# Tuning a minibinder against an Nmd3 N-terminal domain protein

The target was an Nmd3 N-terminal domain-containing protein from the DPANN group.

Target sequence: MKKERHFGYYEAILQLREVNQDVLEFSLDEIEKRNVSIAKAVKLKTGVDYYLSDQQFTKALGKKLQKKFGGQLVVTAKLFGVRKGKEVYRVTVLFRVIHVKRGDTISYQGEEWLVKAITKHISAFNEHTKKKIHIQFKDARKIKVIS

Starting minibinder: EEIDLYATLAFIEKGSIIEQALEYLKRRGYSISEEELKEIIEKAKKGKKLSASEIKVVMIILFALQ

Predicted starting complex, target first:
């Protein structure tokens, strides 16, 4: 018996996190312009999920968002099933706005840190204690930029 | 969640909120009449499928008025 029902055909989920109106409008303008179907839209407090009908478009949009606005882009594929001997994948494209950049002084966990690098995480240095820390992008919302 | 979306749409249906939404959309450069906005909201409440353009209008309002 079929299980999940039924908000239309989709191949990908675009997950937007920590977004403002500019990011929201740009993403929706791109979806509208390319006439990509939205099977479902879920509003979160500071984010949104769009269930989209086109995998390649969704991956491309994620890259455009990262290029235009900066932030974390994560693309994952999950095996959805096997159809006629062929694997069928669903793609999740996560774009998270990161408001921290190299050279910023930040407050995190009650300490002040100088941001040294942004790679797969935010690398920062406490000039007082001489300690180093790696802050995961998912925790970036706990950061307060001081300068 | 779909539940959060419907609850917010019901809130927008109030007359003073509709006027605020129309003014916001106009400031953002979107042209839409009160009748068109009400039709989109009714469509969504009835569970009818919205176009990408209609979803755009709804999402812009939901983020602006939250």
């Amino acid at each position: 018996m079929k299980k999940e029902r039924h908000f239309g055909y989709y191949e990908a989920i675009l997950q937007l996190r920590e977004v403002n109106q500019d990011v929201l409008e740009f993403s929706l303008d791109e979806i509208e312009k390319r006439n990509v179907s939205i099977a479902k839209a879920v509003k979160l407090k500071t984010g949104v999920d769009y269930y989209l009908s086109d995998q390649q478009f969704t991956k491309a949009l994620g890259k455009k968002l990262q290029k235009k606005f900066g932030g974390q882009l994560v693309v994952t594929a999950k095996l959805f099933g096997v159809r006629k001997g062929k694997e069928v994948y669903r793609v999740t494209v996560l774009f998270r706005v990161i408001h921290v950049k190299r050279g910023d002084t930040i407050s995190y966990q009650g300490e002040e840190w100088l941001v040294k690098a942004i790679t797969k995480h935010i690398s920062a240095f406490n000039e007082h204690t001489k300690k180093k820390i790696h802050i995961q992008f998912k925790d970036a919302r706990k950061i307060k930029v001081i300068s | 969640e779909e539940i959060d979306l419907y609850a917010t749409l019901a809130f927008i249906e109030k007359g003073s909120i509709i006027e605020q939404a129309l003014e916001y959309l106009k400031r953002r450069g979107y042209s839409i009449s009160e009748e068109e906005l009400k039709e989109i909201i009714e469509k969504a409440k009835k569970g009818k499928k919205l176009s990408a353009s209609e979803i755009k209008v709804v999402m812009i309002i939901l983020f602006a008025l939250q």

All structures and effects on binding here were computed, and none was tested experimentally.

## Candidate 1: E1->I/R28->S/K56->W/I60->H

The binder with these replacements was predicted to bind far less avidly than the starting design, and no reliable pose emerged. Binder R28 had formed salt bridges with target D22 and E25, and binder K56 with D29 and E32, all on one target helix. I60 had rested against E25, while E1 was peripheral. Losing positive charge opposite this acidic helix probably hurt, though no replacement was isolated.

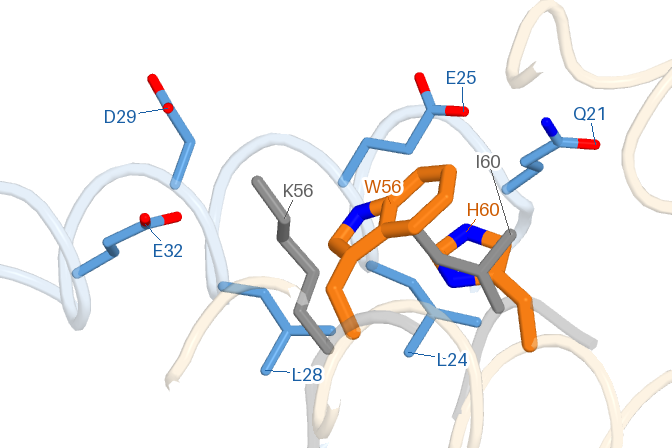
K56->W and I60->H near target Q21, E25, D29 and E32, with old side chains gray, new ones orange and target residues blue. The close-ups each come from a single predicted structure, whose polar contacts are dashed; the text counts only contacts that most of the models share.

## Candidate 2: E1->D

Once E1->D was made, the binder was expected to grip more loosely than the running best. The glutamate at its N-terminus had grazed target K43 and L44, and the shorter aspartate grazed A39 and K40 instead. Such faint contacts did not explain the loss.

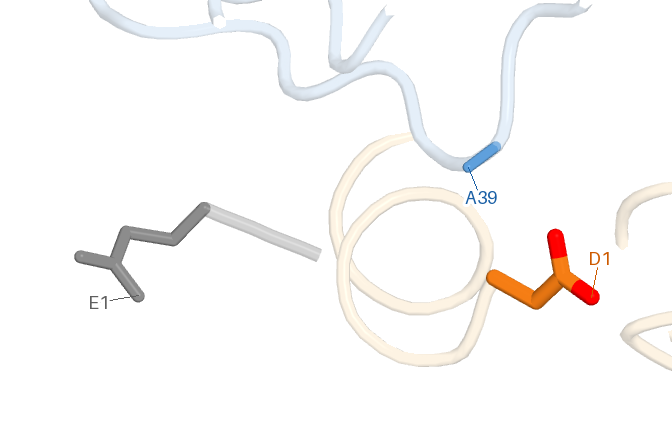
E1->D near target A39, with the old binder laid onto the new pose.

## Candidate 3: Y24->H/Y30->K/L62->D/A64->Y

Following these replacements, the complex was predicted to be much less stable, with no dependable pose. Binder Y30 had hydrogen-bonded to target E25, L62 had leaned on target K43, and Y24 and A64 had brushed Q21. Swapping a packing leucine for a charge, or crowding position 64, could each have contributed.

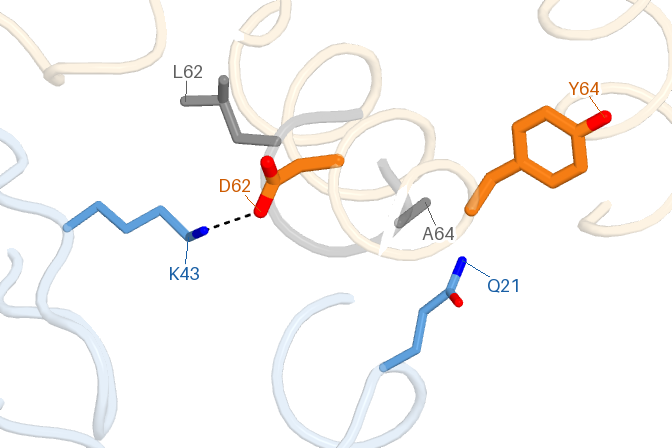
L62->D and A64->Y with target Q21 and K43.

## Candidate 4: R28->K

With the running best as the baseline, R28->K sharply lowered predicted affinity. The arginine, on the binder's second helix, had paired with target D22 and E25, and the lysine version could not be placed with confidence. Charge alone was evidently insufficient. Arginine's longer reach and broad guanidinium group may be what lets it engage both carboxylates.

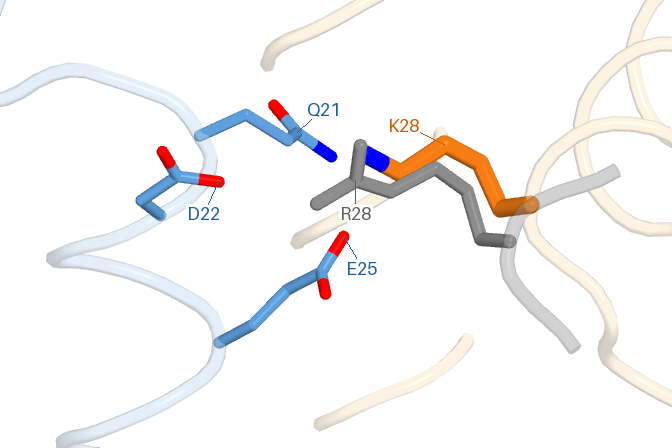
R28->K beside target Q21, D22 and E25.

## Candidate 5: A52->T

Introducing A52->T was predicted to raise binding, and this candidate became the running best. The alanine, on the binder's fourth helix, had hardly reached target I31, E32, V36 and I38. Threonine nestled against I31, E32 and I38 and hydrogen-bonded to the backbone of V36 and I38. Its methyl and hydroxyl groups seemed well suited to a spot where greasy side chains adjoin exposed loop backbone. Elsewhere, binder Y24 gained a hydrogen bond to target E25, and A64 a backbone hydrogen bond to Q21.

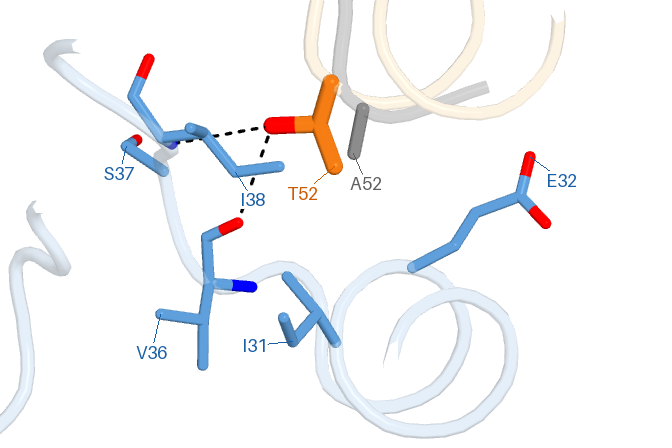
A52->T among target I31, E32, V36, S37 and I38.

## Candidate 6: Y24->F

The binder with Y24->F was expected to bind about as avidly as the running best and was not adopted. Removing the hydroxyl erased hydrogen bonds to target Q21 and E25, but the ring still lay against Q21. Binder F63 also traded contact with target K43 for V19, N20 and Q21. The hydroxyl appeared dispensable, or its loss was offset.

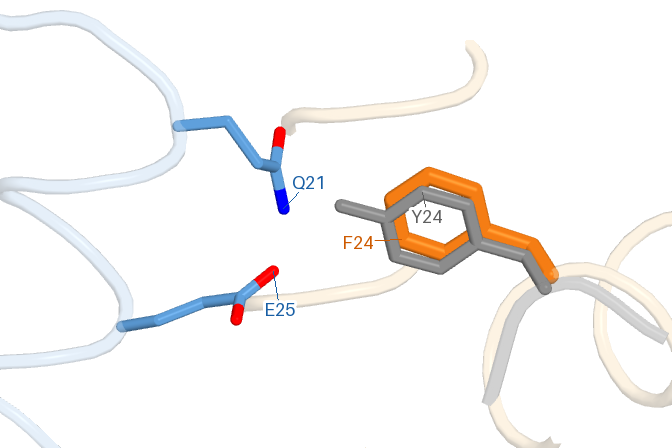
Y24->F beside target Q21 and E25.

## Candidate 7: K43->R

Once the binder's own K43 became arginine, its modelled grip was about as tight as that of the running best, which stayed in place. Neither side chain at this third-helix position made lasting contact with the target. Binder F63 picked up target T46, with no evident benefit.

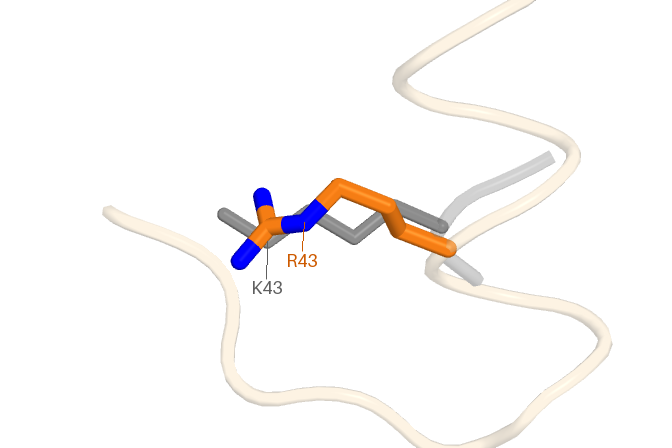
Binder K43->R, with no target residue near enough to draw.

## Candidate 8: R28->F

Following R28->F, the complex was predicted to be far less stable, and its pose was uncertain. Phenylalanine could not replace the binder's salt bridges with target D22 and E25. Together with the lysine result, this suggested a need for both arginine's charge and its shape.

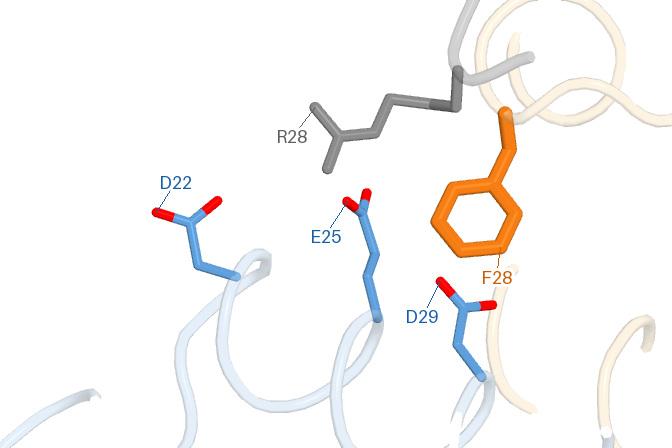
R28->F facing target D22, E25 and D29.

## Candidate 9: F63->V

Against the running best, F63->V greatly lowered computed affinity. The ring, late in the binder's fourth helix, had packed against target L24 and K43. Valine kept those contacts and added Q21. Elsewhere, binder Y24 and A64 lost hydrogen bonds to target E25 and Q21, and K56 stopped packing against E32. Valine's branch near the backbone is awkward in helices and may have disturbed how this one sat.

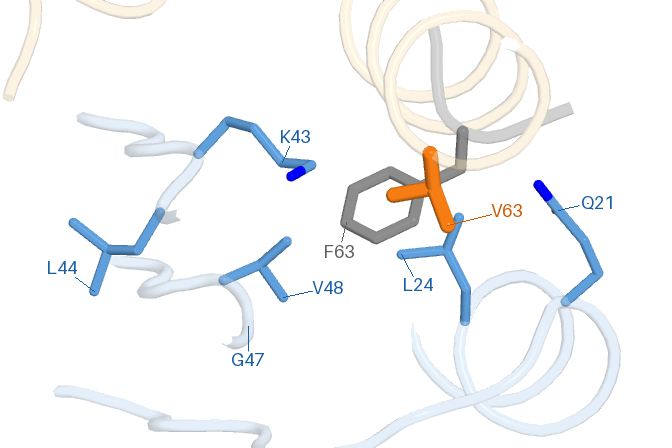
F63->V near target Q21, L24, K43 and V48.

## Candidate 10: I3->L/K56->P/M59->I/Q66->F

Introducing these replacements was predicted to lower binding severely, leaving no trustworthy pose. Binder I3 and Q66 had hydrogen-bonded to target K43, I3 through its backbone, and M59 had lain across K43, V48 and Y50. Proline was a plausible culprit among several, since it tends to break helices and could not reproduce K56's salt bridges with target D29 and E32.

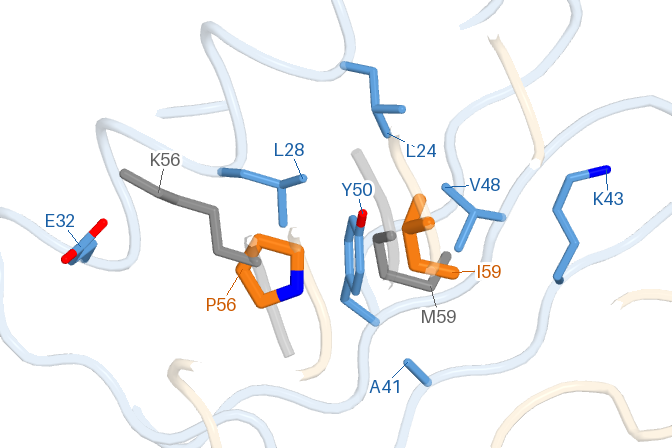
M59->I and K56->P near target L28, E32, K43, V48 and Y50.

## Candidate 11: E2->F/R28->G/K49->L/A64->L

This binder was expected to bind much less avidly than the running best and had no convincing pose. Its E2 had touched target V42 and L44, though close to the like-charged D49. K49 had skimmed target F7, and A64's backbone had bonded to Q21. Given the earlier single replacements, losing R28's hold on target D22 and E25 could have been enough to cause the drop.

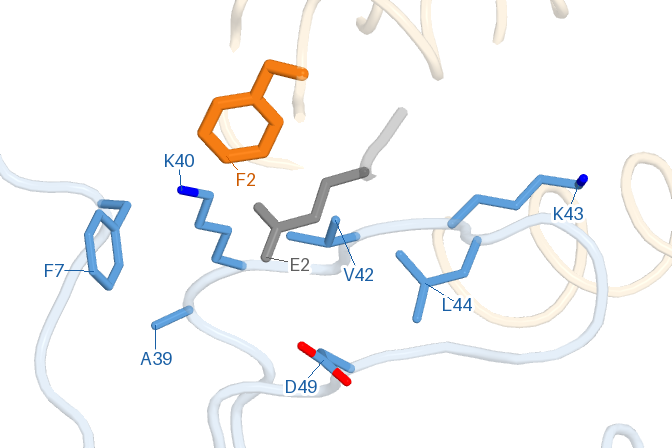
E2->F near target V42, L44 and D49, with the variant laid onto the earlier design's pose.

## Candidate 12: K56->Y/M59->V/F63->E/A64->S

Once these replacements were made, the predicted grip was far looser and the pose unresolved. All fell on the binder's fourth helix. They removed the charge facing target D29 and E32, shortened the side chain reaching V48 and Y50, and put an acid where F63 had met L24. Their separate effects remained unknown.

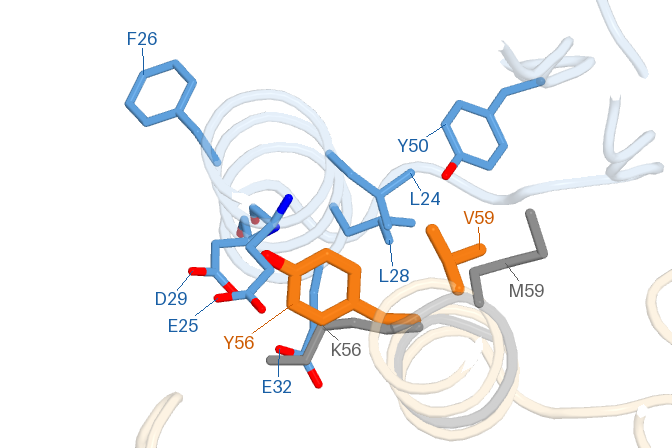
K56->Y and M59->V near target L28, D29, E32 and Y50, with the variant laid onto the earlier design's pose.

## Candidate 13: F63->S

Following F63->S, the modelled complex was about equally stable, and the running best was retained. Serine only grazed target L24 and K43, where the ring had packed. Binder Y24 moved from target Q21 toward E25, and M59 lost V48. The contacts did not explain why serine fared so much better than valine, but the result argued against a strict need for bulk here.

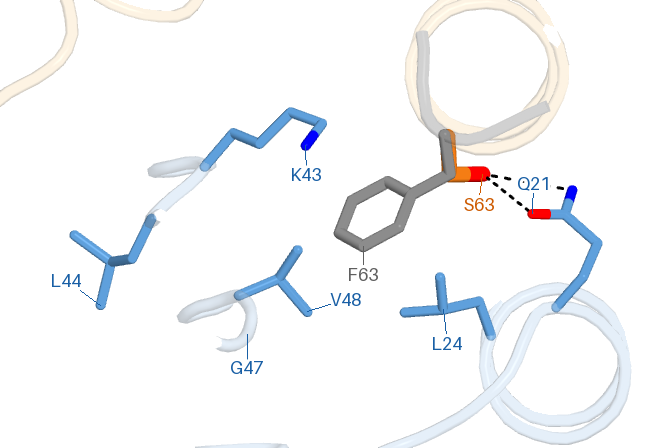
F63->S near target Q21, L24, K43 and V48.

## Candidate 14: D4->E/A21->G/Y30->R/M59->L

Relative to the running best, these replacements raised predicted affinity, and all were carried forward. Binder Y30, in a loop, had hydrogen-bonded to target E25 and D29, and arginine formed salt bridges with them instead. L59 settled against target L28, giving up methionine's contacts with K43, V48 and Y50. Binder F63 left target K43 and gained N20, Q21 and T46. Positions 4 and 21 made no steady contact before or after. Better charge pairing and leucine-on-leucine packing were both plausible reasons, but neither was tested alone.

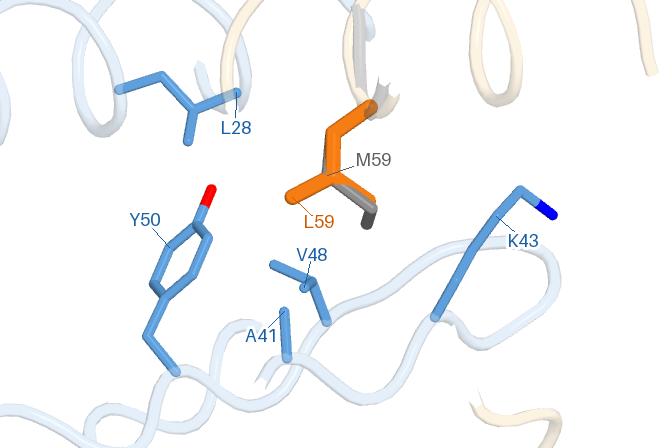
M59->L among target L28, A41, K43, V48 and Y50.

## Candidate 15: E2->T/S53->I/L59->F/F63->I

Introducing this set was expected to lower binding steeply, and no credible pose was found. Binder E2 had no lasting contact to lose, but isoleucine could not keep S53's hydrogen bond to target E32. A ring at 59 may have crowded target L28, while isoleucine at 63, branched like valine, may have sat poorly near V19 and L24.

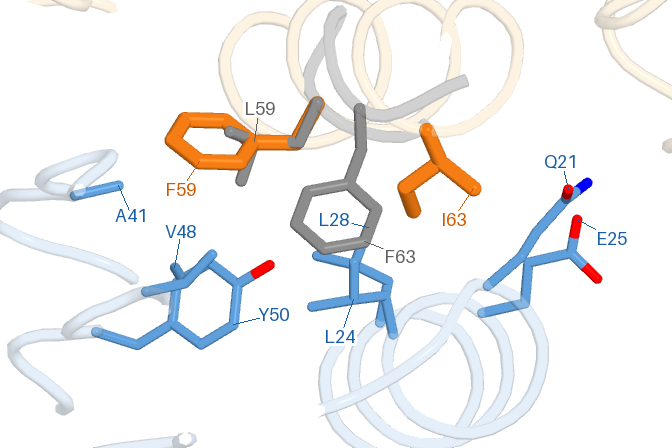
F63->I and L59->F near target Q21, L24, L28 and V48.

## Candidate 16: L62->I

The binder with L62->I was predicted to bind less avidly than the running best. Leucine had packed against target K43, which isoleucine scarcely reached. Binder F63 shifted toward that lysine and away from N20 and T46, and A64 lost its backbone hydrogen bond to Q21. Because the two side chains are isomers, shape was the likely issue.

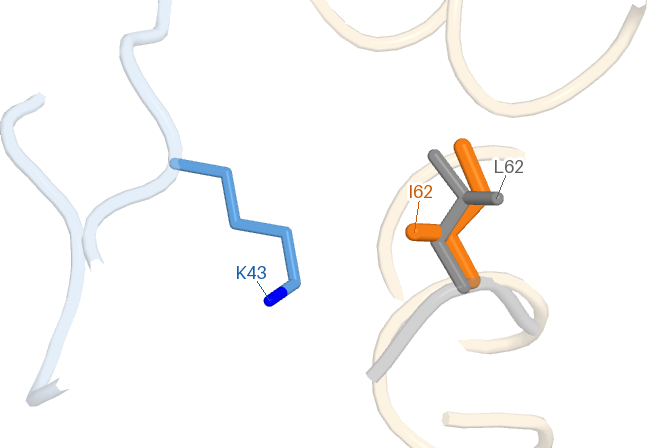
L62->I beside target K43.

## Candidate 17: E4->K/T52->Y/K56->M/A64->Y

Once these replacements were made, the binder was expected to grip far more loosely, in a shifted pose. Y52 preserved threonine's contacts, and K4 gained a backbone hydrogen bond with target A41. M56 still touched target L28 but could not form salt bridges with D29 and E32, and Y64 lost the bond to Q21. Binder R30 and S53 also let go of D29 and E32, respectively. New packing at the binder's N-terminus apparently could not make up for a weaker hold on the acidic helix.

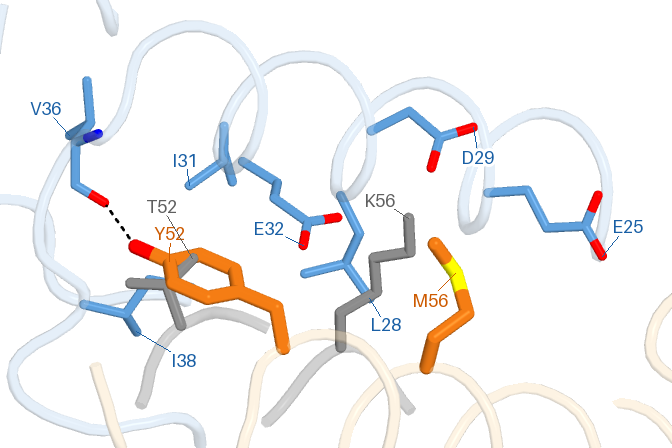
T52->Y and K56->M near target L28, D29, I31, E32 and I38.

## Candidate 18: R30->Y/T52->Q/I55->V/K56->R

Following these replacements, the complex was predicted to be about as stable as the running best, which was kept. Binder R56 maintained the salt bridges with target D29 and E32, while Y30 fell back to a hydrogen bond and packing with E25. Q52 lost the backbone bond to target V36, and V55 no longer packed against I38. The pose shifted, bringing binder I3 and E4 onto target I38, A39 and K40. Those additions, along with the conserved charge at 56, may have balanced the losses.

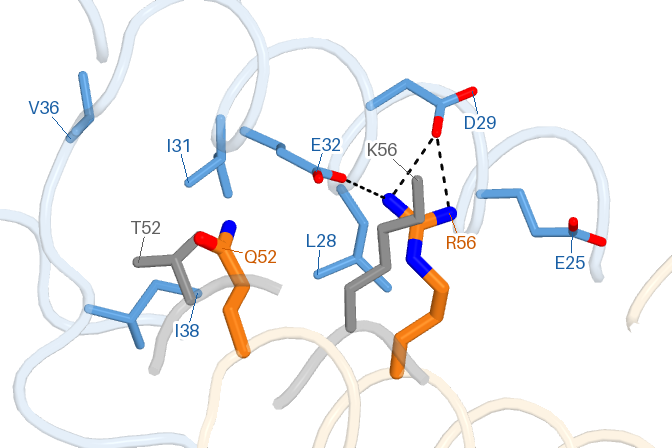
T52->Q and K56->R near target D29, E32, V36 and I38.

## Candidate 19: E4->Q/L5->F/I55->K/I60->L

Compared with the running best, these replacements lowered computed affinity by a wide margin and shifted the pose. Binder Q4 brushed target K40, and F5 packed on A41. K55 exchanged packing against target I38 for a hydrogen bond to its backbone, and L60 gained L28 but lost the backbone bond to Q21. Binder T52, L62 and F63 lost contact with target I38, K43 and N20, respectively. Putting a charge beside the greasy I38 may have contributed.

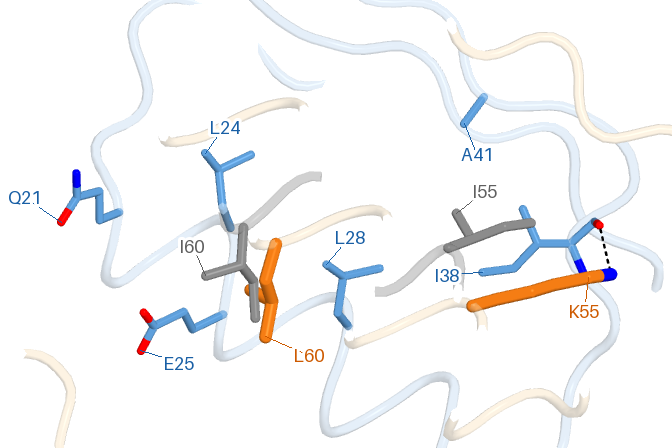
I60->L and I55->K near target Q21, E25, L28 and I38.

## The final design

Candidate 14 was the best overall, combining A52->T with D4->E/A21->G/Y30->R/M59->L. It was predicted to bind far better than the starting design, with a confidently modelled interface.

Final minibinder: EEIELYATLAFIEKGSIIEQGLEYLKRRGRSISEEELKEIIEKAKKGKKLSTSEIKVVLIILFALQ

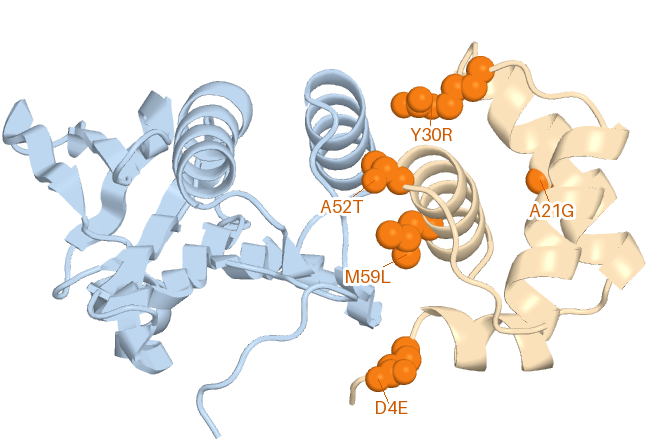
The final complex, with the target pale blue, the binder pale orange and side chains that differ from the start as orange spheres.

## What this target wants

Above all, the predictions favored positive charge along the target's acidic helix. Binder position 28 needed arginine opposite D22 and E25. Position 56, facing D29 and E32, held lysine or arginine in every design that fared well. Arginine at 30 added salt bridges with E25 and D29, though its individual benefit was unresolved.

Threonine at binder position 52 was the only isolated gain, packing against target I31 and I38 while bonding to the loop backbone. Along the same binder helix, the best model had S53 hydrogen-bonded to target E32, and hydrophobic I55, L59, I60 and L62 against I38, L28, E25 and K43, respectively. Phenylalanine at 63 made broad contact, yet serine was tolerated there, as was phenylalanine at 24.

The predictions argued against replacing R28, even with lysine, and against valine at 63, isoleucine at 62 and aspartate at 1. Uncharged residues at 56 and bulky ones at 64 also looked risky, although they appeared only alongside other replacements.